Shaping a nanobody against the tRNA-binding protein YgjH

Target, YgjH (possibly one domain of it): METVAYADFARLEMRVGKIVEVKRHENADKLYIVQVDVGQKTLQTVTSLVPYYSEEELMGKTVVVLCNLQKAKMRGETSECMLLCAETDDGSESVLLTPERMMPAGVRVV

Starting nanobody: DVQLQESGGGLVQAGGSLRLSCAASGSVSDLLSMGWWRQAPGKEREFVARIFITGSIYLADSVKGRFTISIDSAENTLALQMNRLKPEDTAVYYCFAKDIIYYWGQGTQVTVSS

Predicted structure:
Amino acid sequence: METVAYADFARLEMRVGKIVEVKRHENADKLYIVQVDVGQKTLQTVTSLVPYYSEEELMGKTVVVLCNLQKAKMRGETSECMLLCAETDDGSESVLLTPERMMPAGVRVV
Amino acid sequence: DVQLQESGGGLVQAGGSLRLSCAASGSVSDLLSMGWWRQAPGKEREFVARIFITGSIYLADSVKGRFTISIDSAENTLALQMNRLKPEDTAVYYCFAKDIIYYWGQGTQVTVSS
Repeated sequence: METVAYADFARLEMRVGKIVEVKRHENADKLYIVQVDVGQKTLQTVTSLVPYYSEEELMGKTVVVLCNLQKAKMRGETSECMLLCAETDDGSESVLLTPERMMPAGVRVV
Repeated sequence: DVQLQESGGGLVQAGGSLRLSCAASGSVSDLLSMGWWRQAPGKEREFVARIFITGSIYLADSVKGRFTISIDSAENTLALQMNRLKPEDTAVYYCFAKDIIYYWGQGTQVTVSS
């Protein structure tokens, strides 16, 4: 098992976020474009959750966000962050992580 | 961004074999896994096989012993060898690749006649 130094983990900025907008990706039928409030700002992410969640289920959901990813284009749309999921090895289930108790958007995840 | 190009689908008689290929191009250095899902008409998509960059392989129970997944990492080409095909294997087969998100190919039709 390959190990990671704590200093490497500490470079990750993870926060509680709240989904405030969900749209289907215009050019990819299995992607959503999601706006996530992470406290002091809103970040856009492109995420492959269409097979697992409806837009209705996602709206307003509290999630765990990795905020400081390098920006990437995914099928032509900018993705600035990622939403953390627990996913089975066969990909049949992918479930968003959320705090066990109520936490406001912007709280740091450690 | 990752682009996927599938090939090798077609019509085959039950008991026959077929080999699907999927070439990955673009930003492929960060891929964690590649694999195949399939979808029969009117049914939900079904996992078939996945291979991780670590070499770990996962196969659906319905295809174990009949299907083999492999990857040529030098060419970023995924293969699915399908043996002893059954009519219930009839579906559109989608190649996928995963980094932060899933990327999907257009699909290739596999039809198994009885």

Residues are numbered sequentially along each chain, without an antibody numbering scheme. The site spans strands and loops of the target. The binder's CDR3 meets target L31, T47, S48, M74, R75 and E87, while its CDR2 reaches E87 and D89. All structures and binding outcomes here come from a prediction model, and none is measured. Each design is built on the running best and compared with it.

Q: In the binder's CDR3, I101 rests against target L31, T47 and M74. Y102 lies against target S48 and E87, hydrogen bonding to S48 through the backbone and also to E87. What do I101P and Y102F do together?

A: Computed binding goes down, and the model cannot place the binder reliably. Proline constrains the backbone and phenylalanine lacks tyrosine's hydroxyl, so either swap could be responsible. Neither is kept.

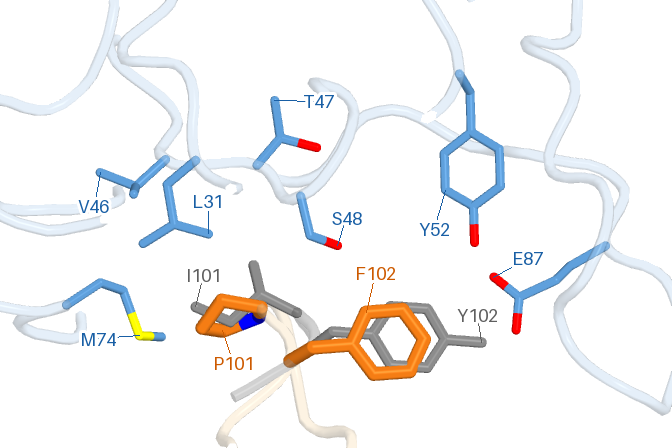
Binder swaps I101P and Y102F near target L31, T47, S48, M74 and E87, with old side chains gray, new ones orange and target residues blue. Here and below, any dashes link polar atoms that lie close in one sampled model; the text counts only contacts that most of the models share.

Q: The binder's L31, in CDR1, has no lasting contact with the target, and its Y103, in CDR3, leans on target R75. What follows from L31K with Y103W?

A: A large predicted gain makes this the running best. K31 is also out of contact, while W103 covers target M74 as well as R75. Binder I100 adds target L69 and I101 adds V46, although binder D1 and V2 lose some contacts with M74 and R75. The broader ring plausibly suits the methionine and arginine side chains, but this pair cannot apportion the credit.

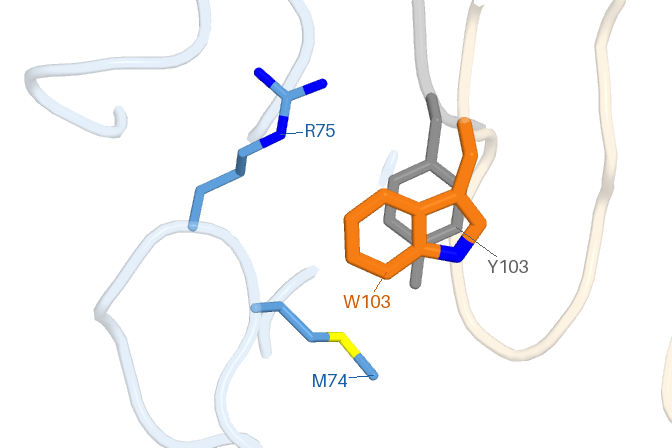
Binder Y103W beside target M74 and R75.

Q: Binder R50, in CDR2, forms a salt bridge with target E87, and I101 now nestles among target L31, V46, T47 and M74. How does R50T with I101M fare?

A: Computed binding drops sharply, leaving no dependable pose. Threonine cannot make the salt bridge, and methionine replaces a compact, branched side chain with a flexible one. Either could be costly.

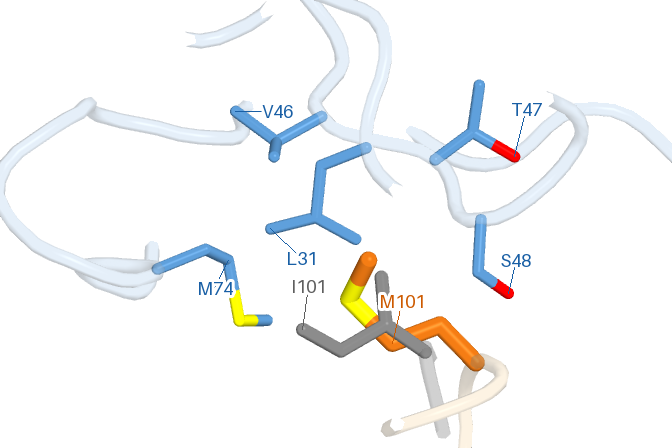
Binder I101M among target L31, V46, T47, S48 and M74.

Q: Binder Y58, in CDR2, lies against target D89, and I101 sits by target L31, V46, T47 and M74. What happens with Y58V and I101P?

A: The result is a predicted loss. V58 still touches D89, but P101 retains only M74, and binder D1 regains a salt bridge with target R75. Proline seems to fill the patch poorly, though the valine may share the blame.

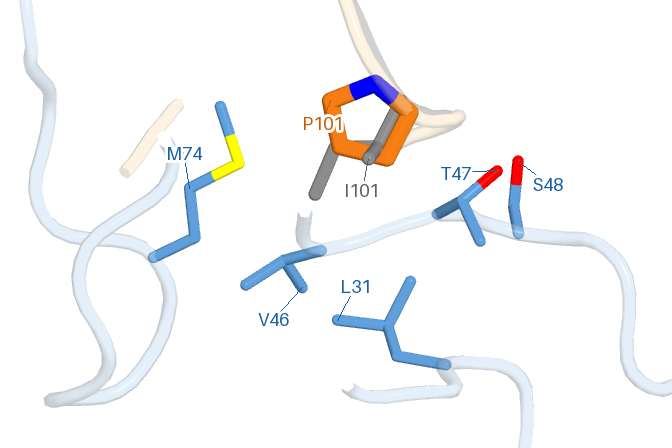
Binder I101P among target L31, V46, T47, S48 and M74.

Q: Binder I53 is a CDR2 residue with no regular partner on the target. What does I53R do?

A: Computed binding goes down a long way. R53 finds no partner either, yet the interface shifts. Binder I100 and I101 lose target L69 and V46, while framework residues pick up target Y52, M74 and R75. The effect appears indirect, and the contacts do not reveal its cause.

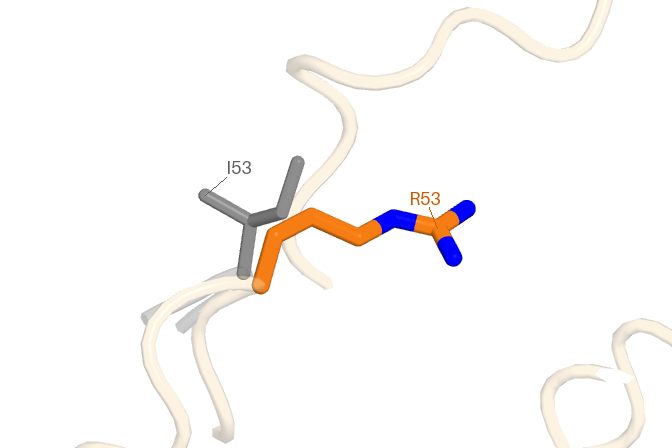
Binder I53R, with the old binder overlaid on the new pose and no target residue near enough to draw.

Q: Binder Y58 rests on the acidic target residue D89. What is the effect of Y58R?

A: The model predicts a loss. R58 keeps the contact and forms a salt bridge with D89, while binder I101 slips off target V46. Charge pairing apparently does not make up for the flat ring, perhaps because salt bridges at a protein surface compete with water.

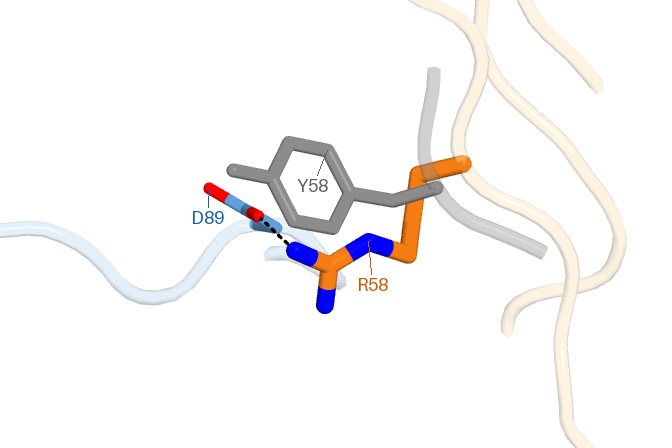
Binder Y58R beside target D89.

Q: Binder I101 contacts target L31, V46, T47 and M74, and W103 covers M74 and R75. How do I101Q and W103Y turn out?

A: They bring a large predicted loss, with the binder's position left uncertain. Glutamine puts a polar amide into a mostly nonpolar patch, and tyrosine offers less ring surface. Both may contribute.

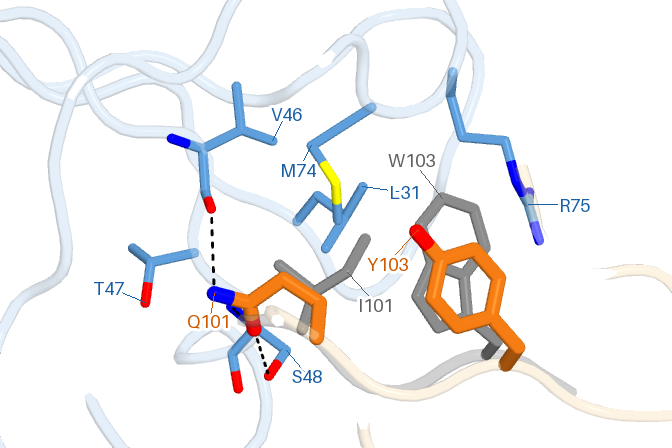
Binder I101Q and W103Y near target L31, V46, T47, S48, M74 and R75.

Q: With binder Y58 lying against target D89, what comes of Y58E?

A: Computed binding falls steeply, and no trustworthy pose emerges. The swap removes the ring and brings a negative charge toward target D89 and D90, so repulsion is a likely part of the cost.

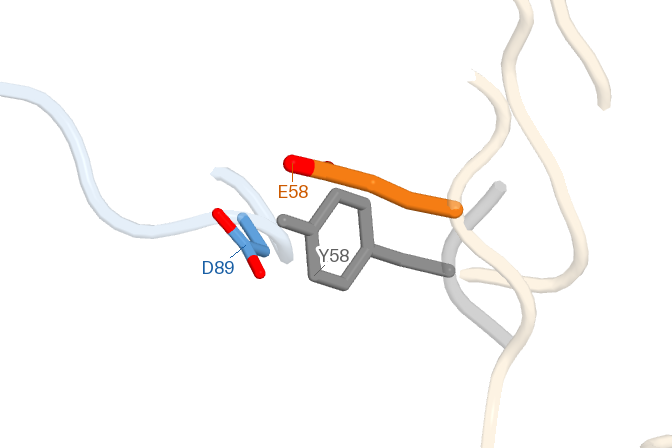
Binder Y58E beside target D89.

Q: Binder F52, in CDR2, only grazes target D89. What does F52N change?

A: The predicted loss is large. N52 also just brushes D89, but binder I101 loses target V46, and framework residues gain contacts with target P51, R75 and S92. The ring may help hold the binder in position, which its slight direct contact would not suggest.

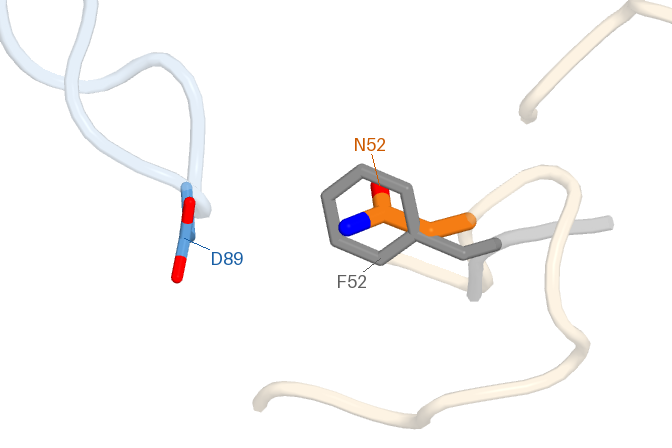
Binder F52N near target D89, with the old binder overlaid on the new pose.

Q: Binder I101 fits against target L31, V46, T47 and M74. How does the design respond to its isomer, in I101L?

A: Computed binding goes down markedly. L101 keeps L31, T47 and M74 but misses V46, and neighboring Y102 loses its backbone hydrogen bond to target S48. Since the two side chains are alike in size and greasiness, the position of the branch probably matters.

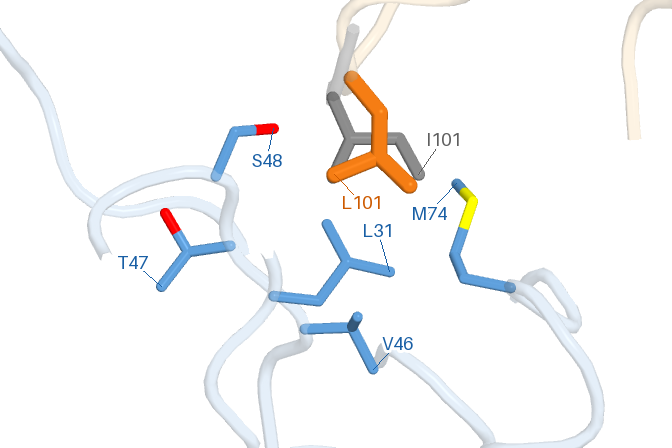
Binder I101L among target L31, V46, T47, S48 and M74.

Q: Binder W103 spreads across target M74 and R75. What is the outcome of W103D?

A: It is a predicted loss. D103 forms a salt bridge with R75 but gives up M74, and binder I101 loses target V46 and T47. Broad ring contact seems more useful here than a complementary charge.

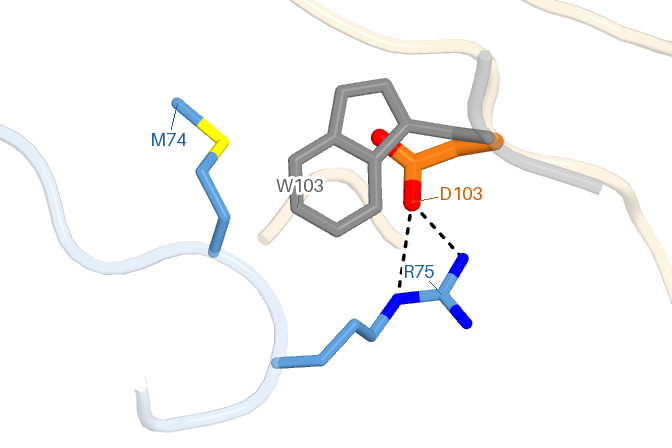
Binder W103D beside target M74 and R75.

Q: Binder Y58 touches target D89, while Y102 lies against and hydrogen bonds to target S48 and E87. What do Y58H and Y102F do?

A: Computed binding plunges, and the model settles on no clear pose. Y102F again removes the hydroxyl that probably bonds to E87, but the smaller, more polar ring at 58 may also hurt.

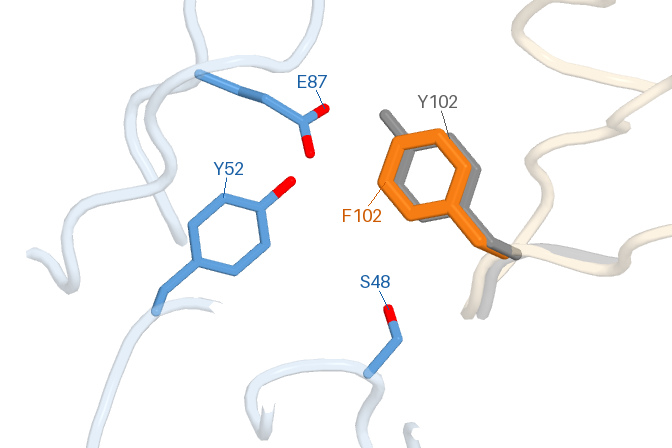
Binder Y102F near target S48, Y52 and E87.

Q: Binder Y58 sets its ring against target D89. Where does Y58N lead?

A: Computed binding goes down. N58 still touches D89, and the other contacts stay as they were. They leave the loss unexplained, though a small amide presumably covers less surface than a ring.

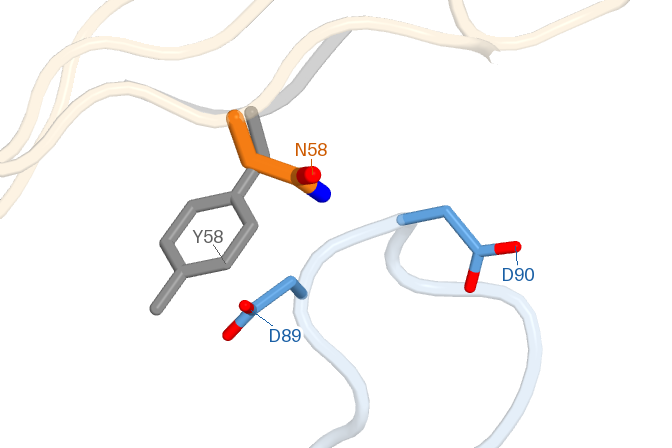
Binder Y58N near target D89 and D90.

Q: Binder I57, in CDR2, makes no consistent contact with the target. What happens with I57D?

A: Computed binding goes up, and this design becomes the running best. D57 does not engage the target either, so the contacts offer no explanation. An effect on the shape of CDR2 is one possibility.

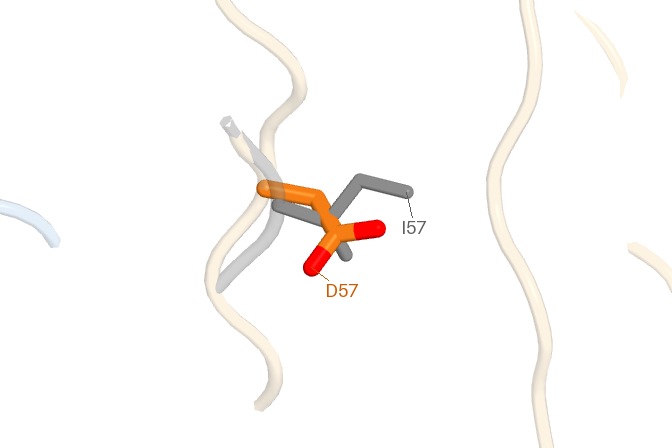
Binder I57D, with no target residue near enough to draw.

Q: In the running best, binder F52 rests against target D89. What does F52Y do?

A: A predicted gain follows, and the swap is carried forward. Y52 keeps the contact and adds a hydrogen bond to D89, which binder F47 now touches too. Tyrosine likely works by preserving the ring while offering a hydroxyl to the aspartate.

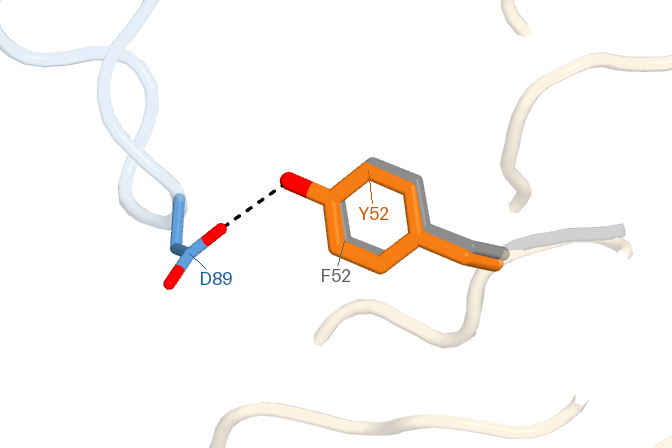
Binder F52Y beside target D89.

Q: Binder Y58 now covers target D89 and D90. Y102 hydrogen bonds to target E87, lies against it, and keeps its backbone bond to S48. How does Y58I with Y102W fare?

A: The pair gives a heavy predicted loss. I58 reaches only D89. W102 keeps the backbone bond and touches target S48, E87 and G91, but makes no hydrogen bond to E87. Its extra bulk apparently cannot offset the lost bond, the lost ring at 58, or both.

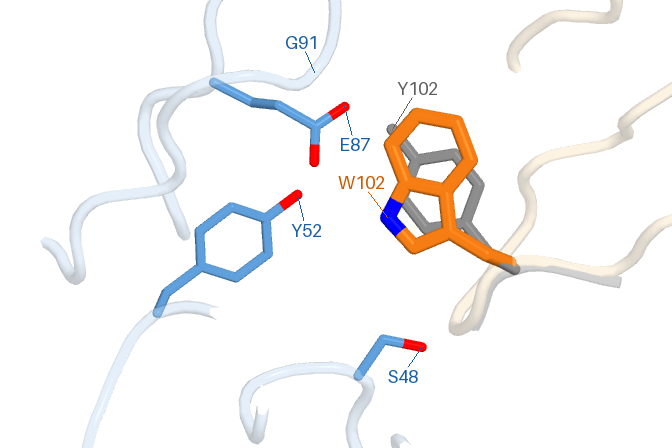
Binder Y102W near target S48, Y52, E87 and G91.

Q: Binder Y58 lies across target D89 and D90. What results from Y58F?

A: Computed binding holds about level, and the running best keeps its tyrosine. F58 touches the same residues, suggesting that the ring does the work here and the hydroxyl adds little.

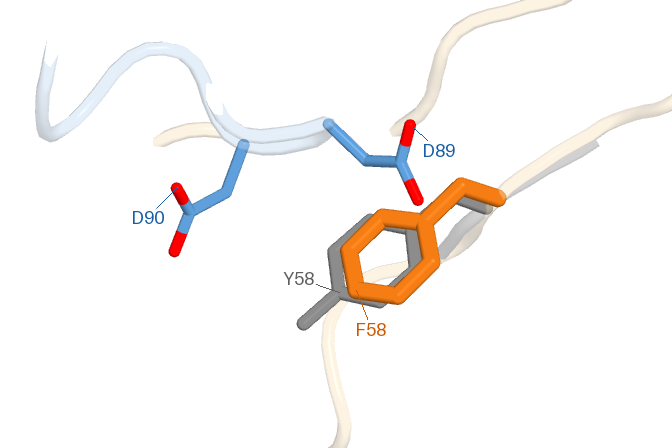
Binder Y58F beside target D89 and D90.

Q: Binder I101 meets target L31, V46, T47 and M74, and W103 meets M74 and R75. What comes of I101L with W103N?

A: Computed binding goes far down. L101 keeps all those partners this time, yet binder Y102 again loses its backbone bond to target S48. N103 hydrogen bonds to R75 but leaves M74, and binder D1 forms a salt bridge with R75. Leucine may unsettle the CDR3 backbone, with the missing ring possibly adding to the cost.

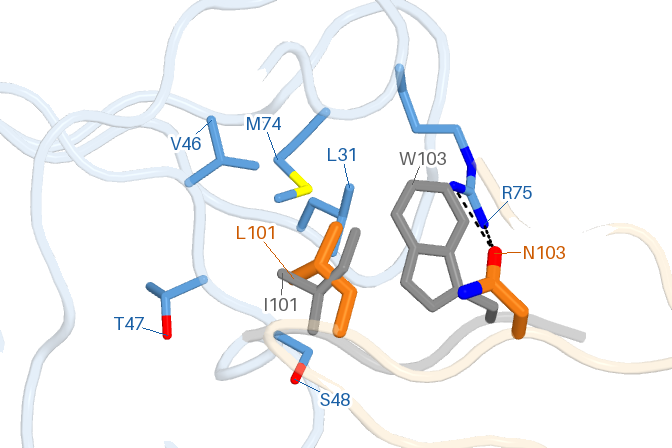
Binder I101L and W103N near target L31, V46, T47, S48, M74 and R75.

Q: Binder W103 lies over target M74 and R75. What does W103Y do on its own?

A: The model predicts a loss. Y103 merely skims M74 and no longer rests on R75. This isolates position 103 and suggests that tryptophan supplied at least part of the earlier predicted gain from L31K with Y103W.

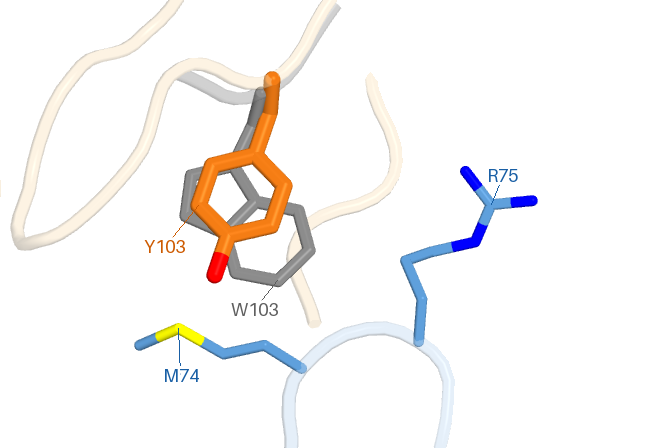
Binder W103Y beside target M74 and R75.

The best design overall carries L31K, F52Y, I57D and Y103W. Its computed binding is far above that of the start, and its interface is modelled with confidence.

Final nanobody: DVQLQESGGGLVQAGGSLRLSCAASGSVSDKLSMGWWRQAPGKEREFVARIYITGSDYLADSVKGRFTISIDSAENTLALQMNRLKPEDTAVYYCFAKDIIYWWGQGTQVTVSS

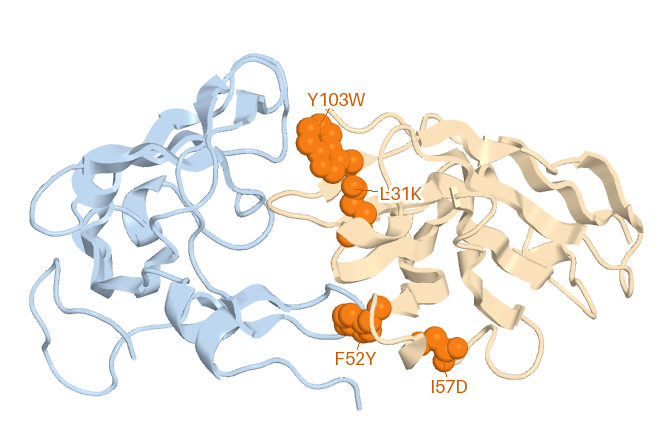
The whole final complex, with the target pale blue, the binder pale orange and side chains that differ from the start as orange spheres.

The predictions favor a binder with a closely fitted, largely nonpolar CDR3. They prefer isoleucine at 101 against target L31, V46, T47 and M74, and tryptophan at 103 across M74 and R75, with I100 alongside on L69 and M74. Tyrosine at 102 hydrogen bonds to target E87 and, through the backbone, to S48. Binder R50 also pairs with E87, although neither R50 nor Y102 is ever swapped alone.

At target D89 and D90, the predictions favor aromatic rings: tyrosine at binder 52, where the hydroxyl bonds to D89, and tyrosine or phenylalanine at 58. Away from direct contact, they prefer aspartate to isoleucine at 57 and isoleucine to arginine at 53, for unclear reasons.

They argue against leucine at 101, asparagine at 52 or 58, glutamate at 58, and trading the ring at 58 or 103 for a salt bridge.